The target is a RadC-like JAB domain-containing protein from Lactobacillaceae.

Target sequence, possibly a single domain of the protein: MRLIPVKQAENILKQVCKPGKNIAIVLLTRKKDRSLKIERSEHLLTVTEQGYRNETKYISFDNHEGKVILRQAFKREFPRSHEVYINSHWHD

Starting binder, a nanobody numbered sequentially along its chain: QVQLQESGGGLVQAGGSLRLSCAASGGTSGLKMMGWFRQAPGKEREFVAASPKSGGGTYYADSVRGRFTISRDNAKNTVYLEMNSLKPEDTAVYYCAANGRNVFSDTNLDDIPFWGQGTQVTVSS

Here is the predicted structure of the unmutated complex.
Amino acid sequence: MRLIPVKQAENILKQVCKPGKNIAIVLLTRKKDRSLKIERSEHLLTVTEQGYRNETKYISFDNHEGKVILRQAFKREFPRSHEVYINSHWHD
Amino acid sequence: QVQLQESGGGLVQAGGSLRLSCAASGGTSGLKMMGWFRQAPGKEREFVAASPKSGGGTYYADSVRGRFTISRDNAKNTVYLEMNSLKPEDTAVYYCAANGRNVFSDTNLDDIPFWGQGTQVTVSS
């Protein structure tokens, strides 16, 4: 798990909204008290918030709605963050 | 407006199978995500499975993966849940759900606008 700038995390979130290999990404605050998990399977996203909200959303891609949902979730859980922890791994 | 009607529930022995159906009527042309939730006595309603209108994939809760299959007939505005290898833990009221958006939340159920009345599934040991 490594620490990255918030801007890099935002770019990763934009890229995960595109079709591609199965991947799981976990973003955490520095205190690790809030998190955003994203699981991608081709055109399907599962987005799990823990912290300010505690919910999982099951999203079938359109070109726009997945990005909006991810951006809102990220802003909600990381409102004051300058850096976030990231862990990523390939998903069968 | 939109109305969801479940059918196919009942009593079955452990290890058995049931097939649930949910037919949507009314202003159904805008429905995108359809699926199933369930509520056991004394527990919160929980996500079971979902099928988007398009996109080719399906979602399952971990507890039912490999045993349940969701399918969808868009021409009939109907979603099905094939339940195999049923366990007593699957005993619940099963609710059909639908959304005009391609999203379900597993905990913020107020974001899901359309629900059926529920159908009882009871799995005896």

Every structure and binding outcome here is a computed prediction, and none has been measured in an assay.

What would you expect if M33L were applied to the binder? Expect roughly unchanged binding, according to the prediction. M33, in CDR1, only grazes target Y58 and S60, and leucine makes no lasting contact. The pose shifts: binder Y59 gains packing against target H43, I59 and S60 but loses its hydrogen bonds to the backbone of target L45 and I59, while binder P52 comes away from target S60. These changes may offset each other. The starting design remains the incumbent, the best design so far and the base for the next mutation.

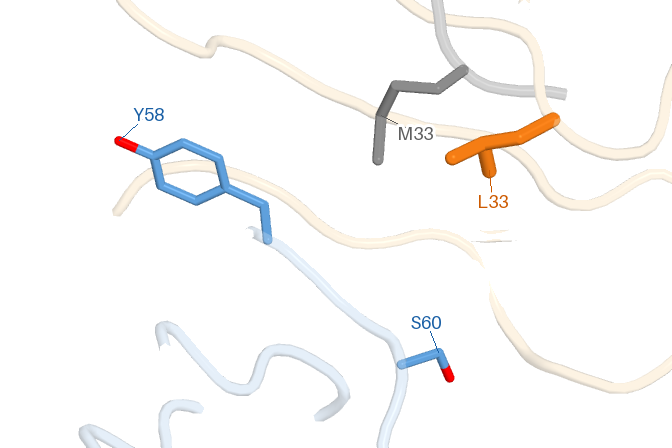
M33L beside target Y58 and S60, with the old side chain in gray, the new one in orange and target residues in blue. Here and below, any dashes link polar atoms that lie close in one sampled model; only those that persist from model to model count as bonds in the text.

Is the G57S variant predicted to be a stronger or weaker binder than the incumbent? Weaker. Binder G57 lies in CDR2 and brushes target L44. With serine there, the complex cannot be modelled reliably, so there are no new contacts to compare. Glycine takes up little room and allows backbone angles that other residues resist, and either property could matter here.

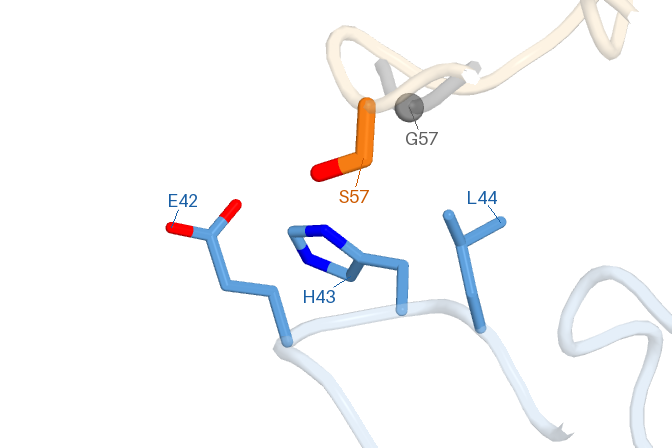
G57S with target E42, H43 and L44.

What's the predicted verdict on V103Y? Neutral, with binding about the same. V103, in CDR3, rests against target K57, I59 and I69, and tyrosine rests against the same residues. Binder N102 gains a hydrogen bond to target D62 but stops packing on S60, and binder Y59 loses its bond to the backbone of target L45. The site seems to have room for an aromatic ring without rewarding it, and the incumbent keeps its valine.

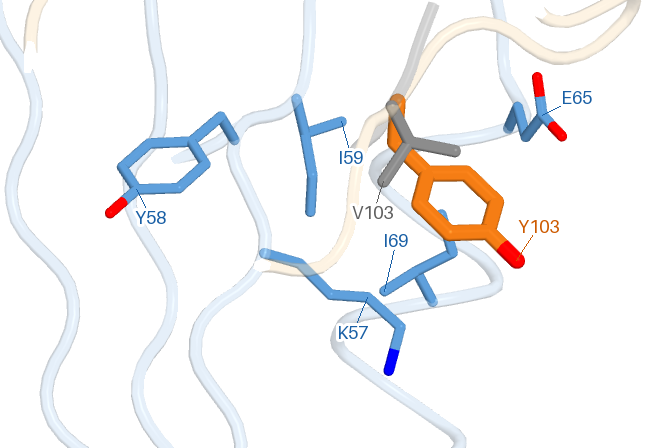
V103Y with target K57, Y58, I59, E65 and I69.

Consider P52I. Does it raise, lower or preserve predicted binding? It lowers it. P52, in the binder's CDR2, lies against target S60, and the isoleucine variant has no dependable pose. Isoleucine is also nonpolar, but it is branched and lacks the ring that restrains proline's backbone. The shape of the loop may therefore count for more here than extra hydrophobic surface.

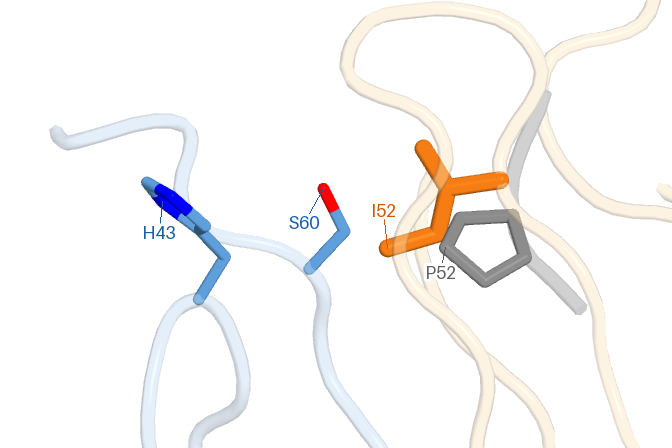
P52I near target H43 and S60.

Is the D106E variant predicted to improve on the incumbent? No, it is a step backward. D106, in CDR3, packs against target T56 and hydrogen-bonds to that residue's backbone through both its own backbone and its side chain. The glutamate variant's placement is uncertain. Since the charge is preserved, the likely problem is reach: an extra methylene could carry the carboxylate past the spot where aspartate meets the target's backbone.

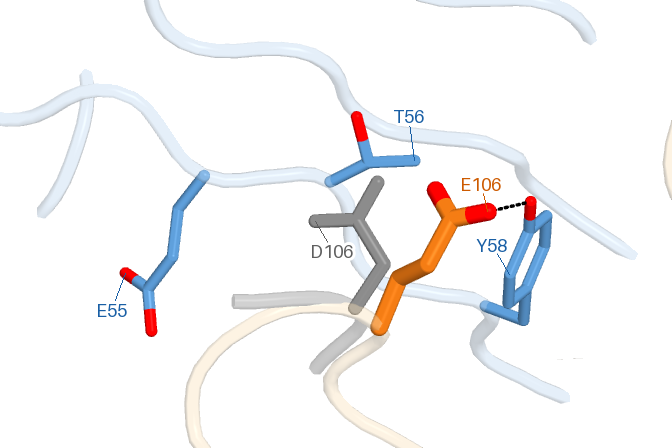
D106E with target E55, T56 and Y58.

Would N108P disrupt binding to the target? Yes, predicted binding is weakened. N108, in CDR3, makes only glancing contact with target R53 and E55, which hardly explains why the proline variant lacks a trustworthy pose. Proline removes a backbone NH and restricts the chain, so it may distort the neighbouring stretch of CDR3 that lies along the target.

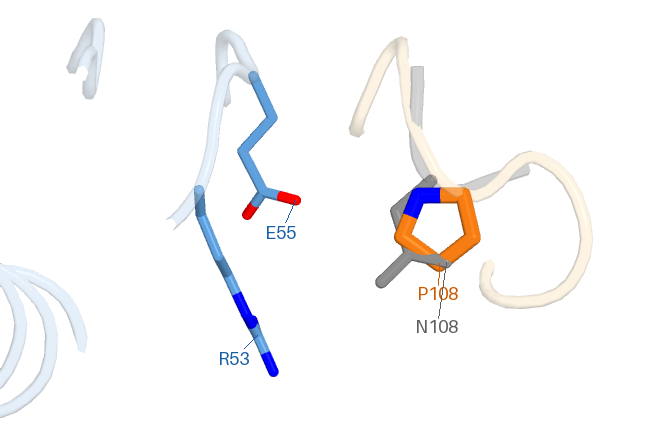
N108P near target R53 and E55.

What would you expect if F104S were applied to the binder? Expect much weaker binding in the prediction, with no reliable pose. F104, in CDR3, forms a backbone-to-backbone hydrogen bond with target Y58. Serine could in principle make the same bond, so that contact does not account for the loss. One possibility is that the large nonpolar ring supports the loop in the shape needed to pair with the target's strand.

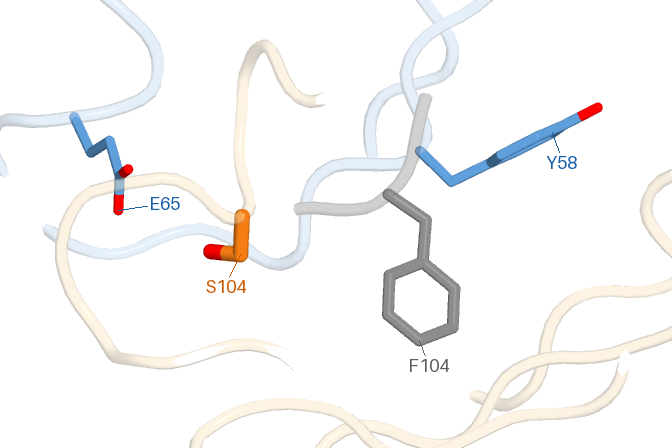
F104S laid onto the earlier design's pose, with target Y58 and E65.

Is the G100S variant predicted to be a stronger or weaker binder than the incumbent? Neither, it is about on par. Position 100 of CDR3 has no persistent contact with the target as either glycine or serine. A small side chain appears to fit there without adding anything to the interface, and the incumbent stays as it is.

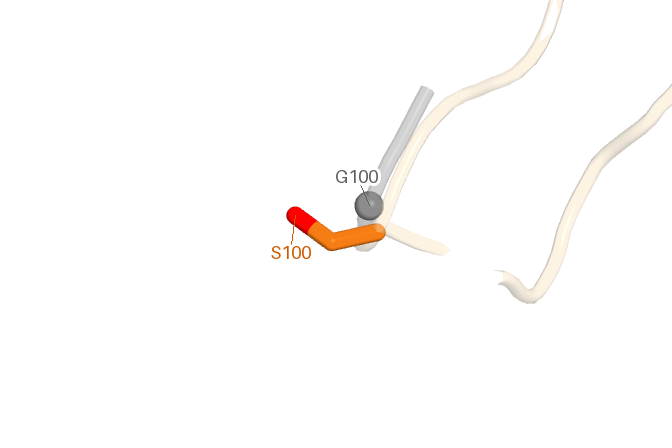
G100S, with no target residue close enough to be drawn.

What's the predicted verdict on F104H? Unfavourable, with weaker binding. The binder's backbone bond to target Y58 can no longer be assessed, because the variant does not settle into a convincing pose. Histidine keeps a flat ring and costs less than serine did, but it is smaller and more polar than phenylalanine. This suggests that both bulk and nonpolar character are useful at this position.

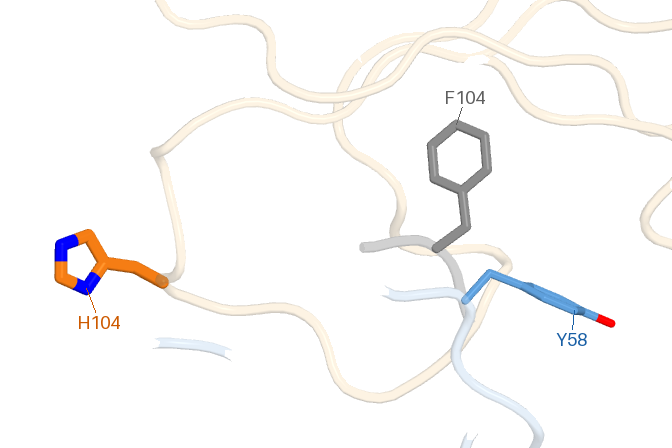
F104H laid onto the earlier design's pose, beside target Y58.

Consider D106Y. Does it raise, lower or preserve predicted binding? It lowers it sharply, and the modelled complex is unreliable. Tyrosine replaces the short carboxylate that bonds to the backbone of target T56 with a bulky ring. Glutamate, which at least keeps the acid group, did less harm. Together the two results suggest that this position depends on both the length and the chemistry of aspartate.

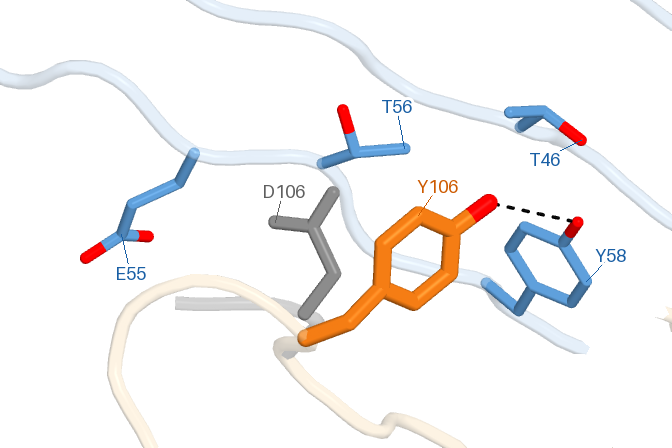
D106Y with target T46, E55, T56 and Y58.

Is the F104R variant predicted to improve on the incumbent? No, it falls behind, again without a well-defined pose. Arginine is large, but it is also flexible and charged, so size alone seems insufficient at the residue that pairs with target Y58. Serine, histidine and arginine are all more polar than phenylalanine. Their results fit a need for a hydrophobic side chain, although the backbone contact does not reveal why.

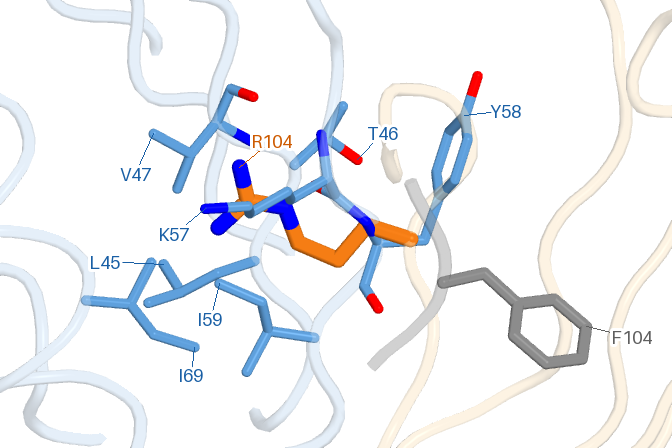
F104R laid onto the earlier design's pose, with target residues including L45, K57, Y58, I59 and I69.

Would G57F disrupt binding to the target? Yes, it is predicted to weaken binding. Binder G57 is close to target L44, and a phenyl ring could in principle pack against a leucine, but no credible pose emerges. Both a small polar residue and a large nonpolar one fare worse here, which points to a need for glycine's compactness or backbone freedom.

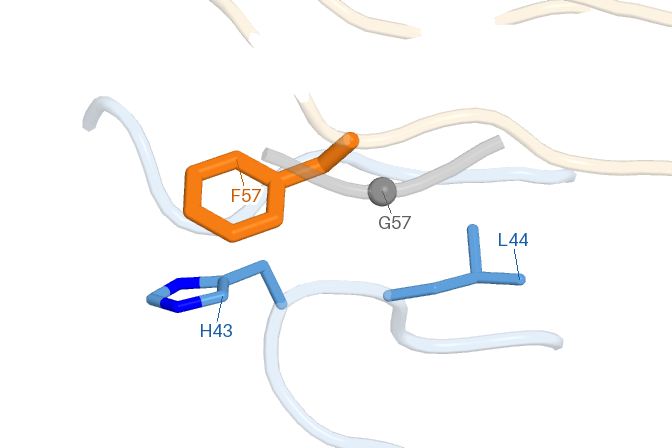
G57F near target H43 and L44.

What would you expect if Y59F were applied to the binder? Expect far stronger binding, as modelled. Binder Y59, in CDR2, packs against target L44 and Y58 and hydrogen-bonds to the backbone of target L45 and I59. Phenylalanine gives up those bonds and packs against L44, L45, Y58 and I59 alike. Elsewhere, binder N108 gains a hydrogen bond to target E55.

The mutation removes only a hydroxyl. Burying that group means stripping away its water, and its bonds may not repay the cost or may keep the ring from settling into this largely hydrophobic patch. The Y59F design becomes the incumbent.

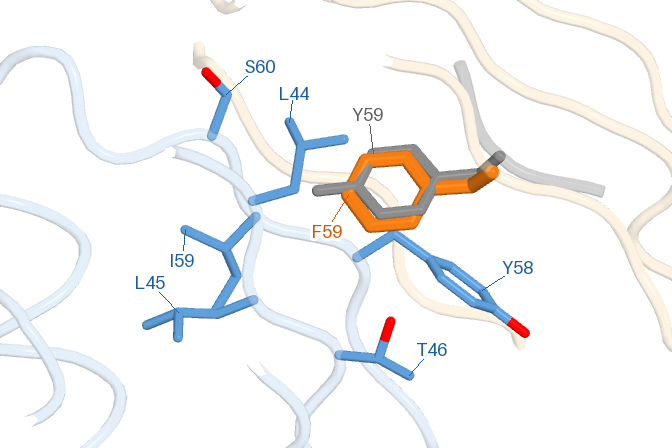
Y59F with target L44, L45, T46, Y58, I59 and S60.

Is the S105W variant predicted to be a stronger or weaker binder than the incumbent? Stronger. S105, in CDR3, touches target E55 and hydrogen-bonds to it. Tryptophan loses that bond but packs against both E55 and K57 of the target. Binder T107 now forms a hydrogen bond with E55, while binder N108 loses its own. Glutamate and lysine have nonpolar stems beneath their charged tips, and the broad indole ring probably gains by covering them. The incumbent now carries Y59F/S105W.

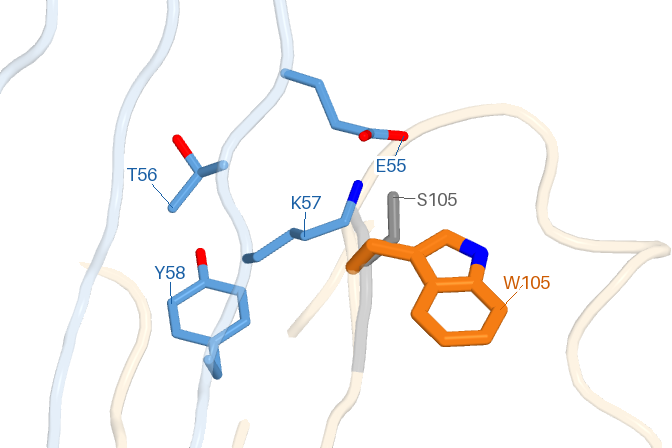
S105W with target E55, T56, K57 and Y58.

What's the predicted verdict on F59Y? Strongly unfavourable, with much weaker binding. This step restores the binder's original tyrosine while keeping W105. The hydrogen bonds to the backbone of target L45 and I59 return, and packing against target L44, Y58 and I59 remains, but packing against L45 is lost. The preference for phenylalanine thus holds with either serine or tryptophan at binder position 105. Extra hydrogen bonds do not necessarily make a better interface.

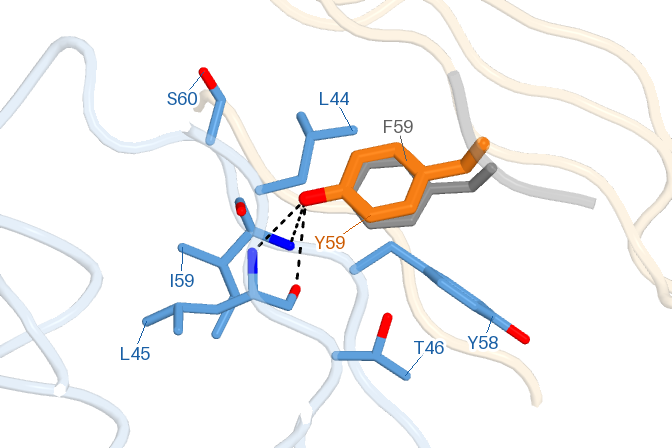
F59Y with target L44, L45, T46, Y58, I59 and S60.

Consider V103D. Does it raise, lower or preserve predicted binding? It lowers it greatly. In the incumbent, V103 sits against target I59 and the helix residue I69, while the aspartate variant cannot be placed with confidence. A carboxylate between isoleucines would lose water without finding a partner, and nearby target E65 might repel it. As tyrosine was tolerated here earlier, the site seems more sensitive to negative charge than to size.

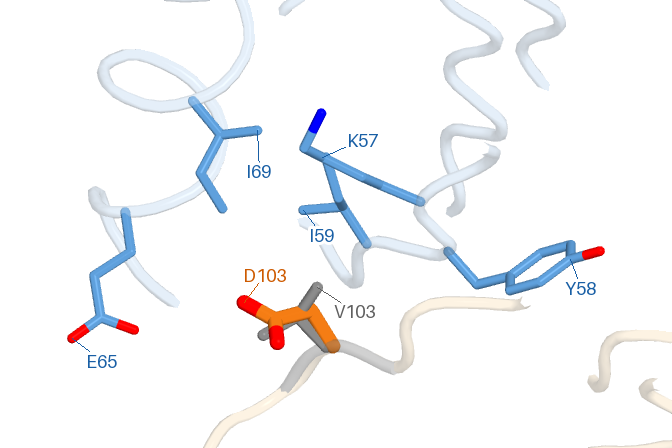
V103D with target K57, Y58, I59, E65 and I69.

Is the F59L variant predicted to improve on the incumbent? No, it loses ground. Leucine at binder position 59 still packs against target L44 and Y58, but no longer against L45 and I59. It is nonpolar, yet apparently too small or the wrong shape to span the patch. Taken with the tyrosine results, this suggests that the site suits a full aromatic ring with no polar tip.

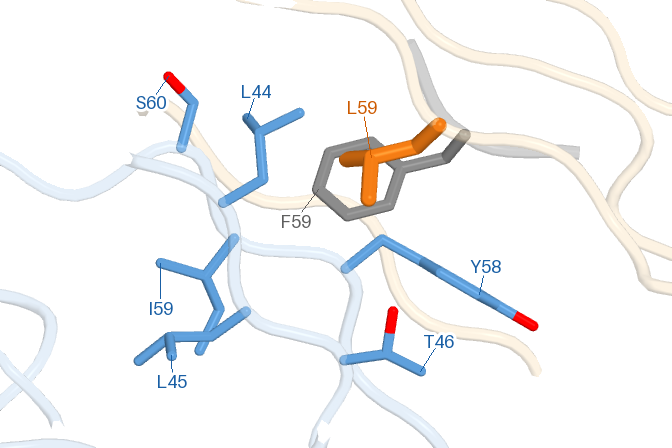
F59L with target L44, L45, T46, Y58, I59 and S60.

The best design overall is Y59F/S105W, which has a confidently modelled interface and is predicted to bind far better than the starting nanobody.

Its sequence: QVQLQESGGGLVQAGGSLRLSCAASGGTSGLKMMGWFRQAPGKEREFVAASPKSGGGTFYADSVRGRFTISRDNAKNTVYLEMNSLKPEDTAVYYCAANGRNVFWDTNLDDIPFWGQGTQVTVSS

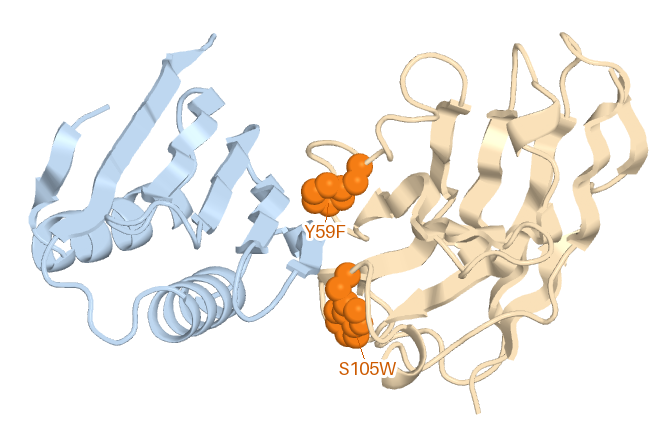
The whole final complex, with the target in pale blue, the binder in pale orange and the side chains changed by Y59F/S105W as orange spheres.

For this target, the predictions favor a CDR3 that lies along the strand from T56 to S60, with binder N102, F104 and D106 making backbone hydrogen bonds to target S60, Y58 and T56 respectively. Side chains matter even within this backbone pairing. Binder position 104 does best with phenylalanine, and 106 with the short aspartate, despite the like charge of nearby target E55. Between them, tryptophan at 105 covers target E55 and K57, while position 103 suits an uncharged side chain that can pack against target I59 and I69.

In CDR2, the predictions favor phenylalanine at binder position 59, spread across target L44, L45, Y58 and I59, along with the original P52 and G57. Other binder contacts complete the modelled interface, though these positions were never varied: framework F47 packs against target Y58, R101 forms a salt bridge with target E65, S54 and N102 hydrogen-bond to target D62, and T107 bonds to target E55.

The modest changes tried at binder positions 33 and 100 make little predicted difference. The predictions argue against a hydroxyl or a smaller side chain at 59, an acid at 103, polar replacements at 104, longer or bulkier residues at 106, and mutations likely to reshape the loops at 52, 57 and 108.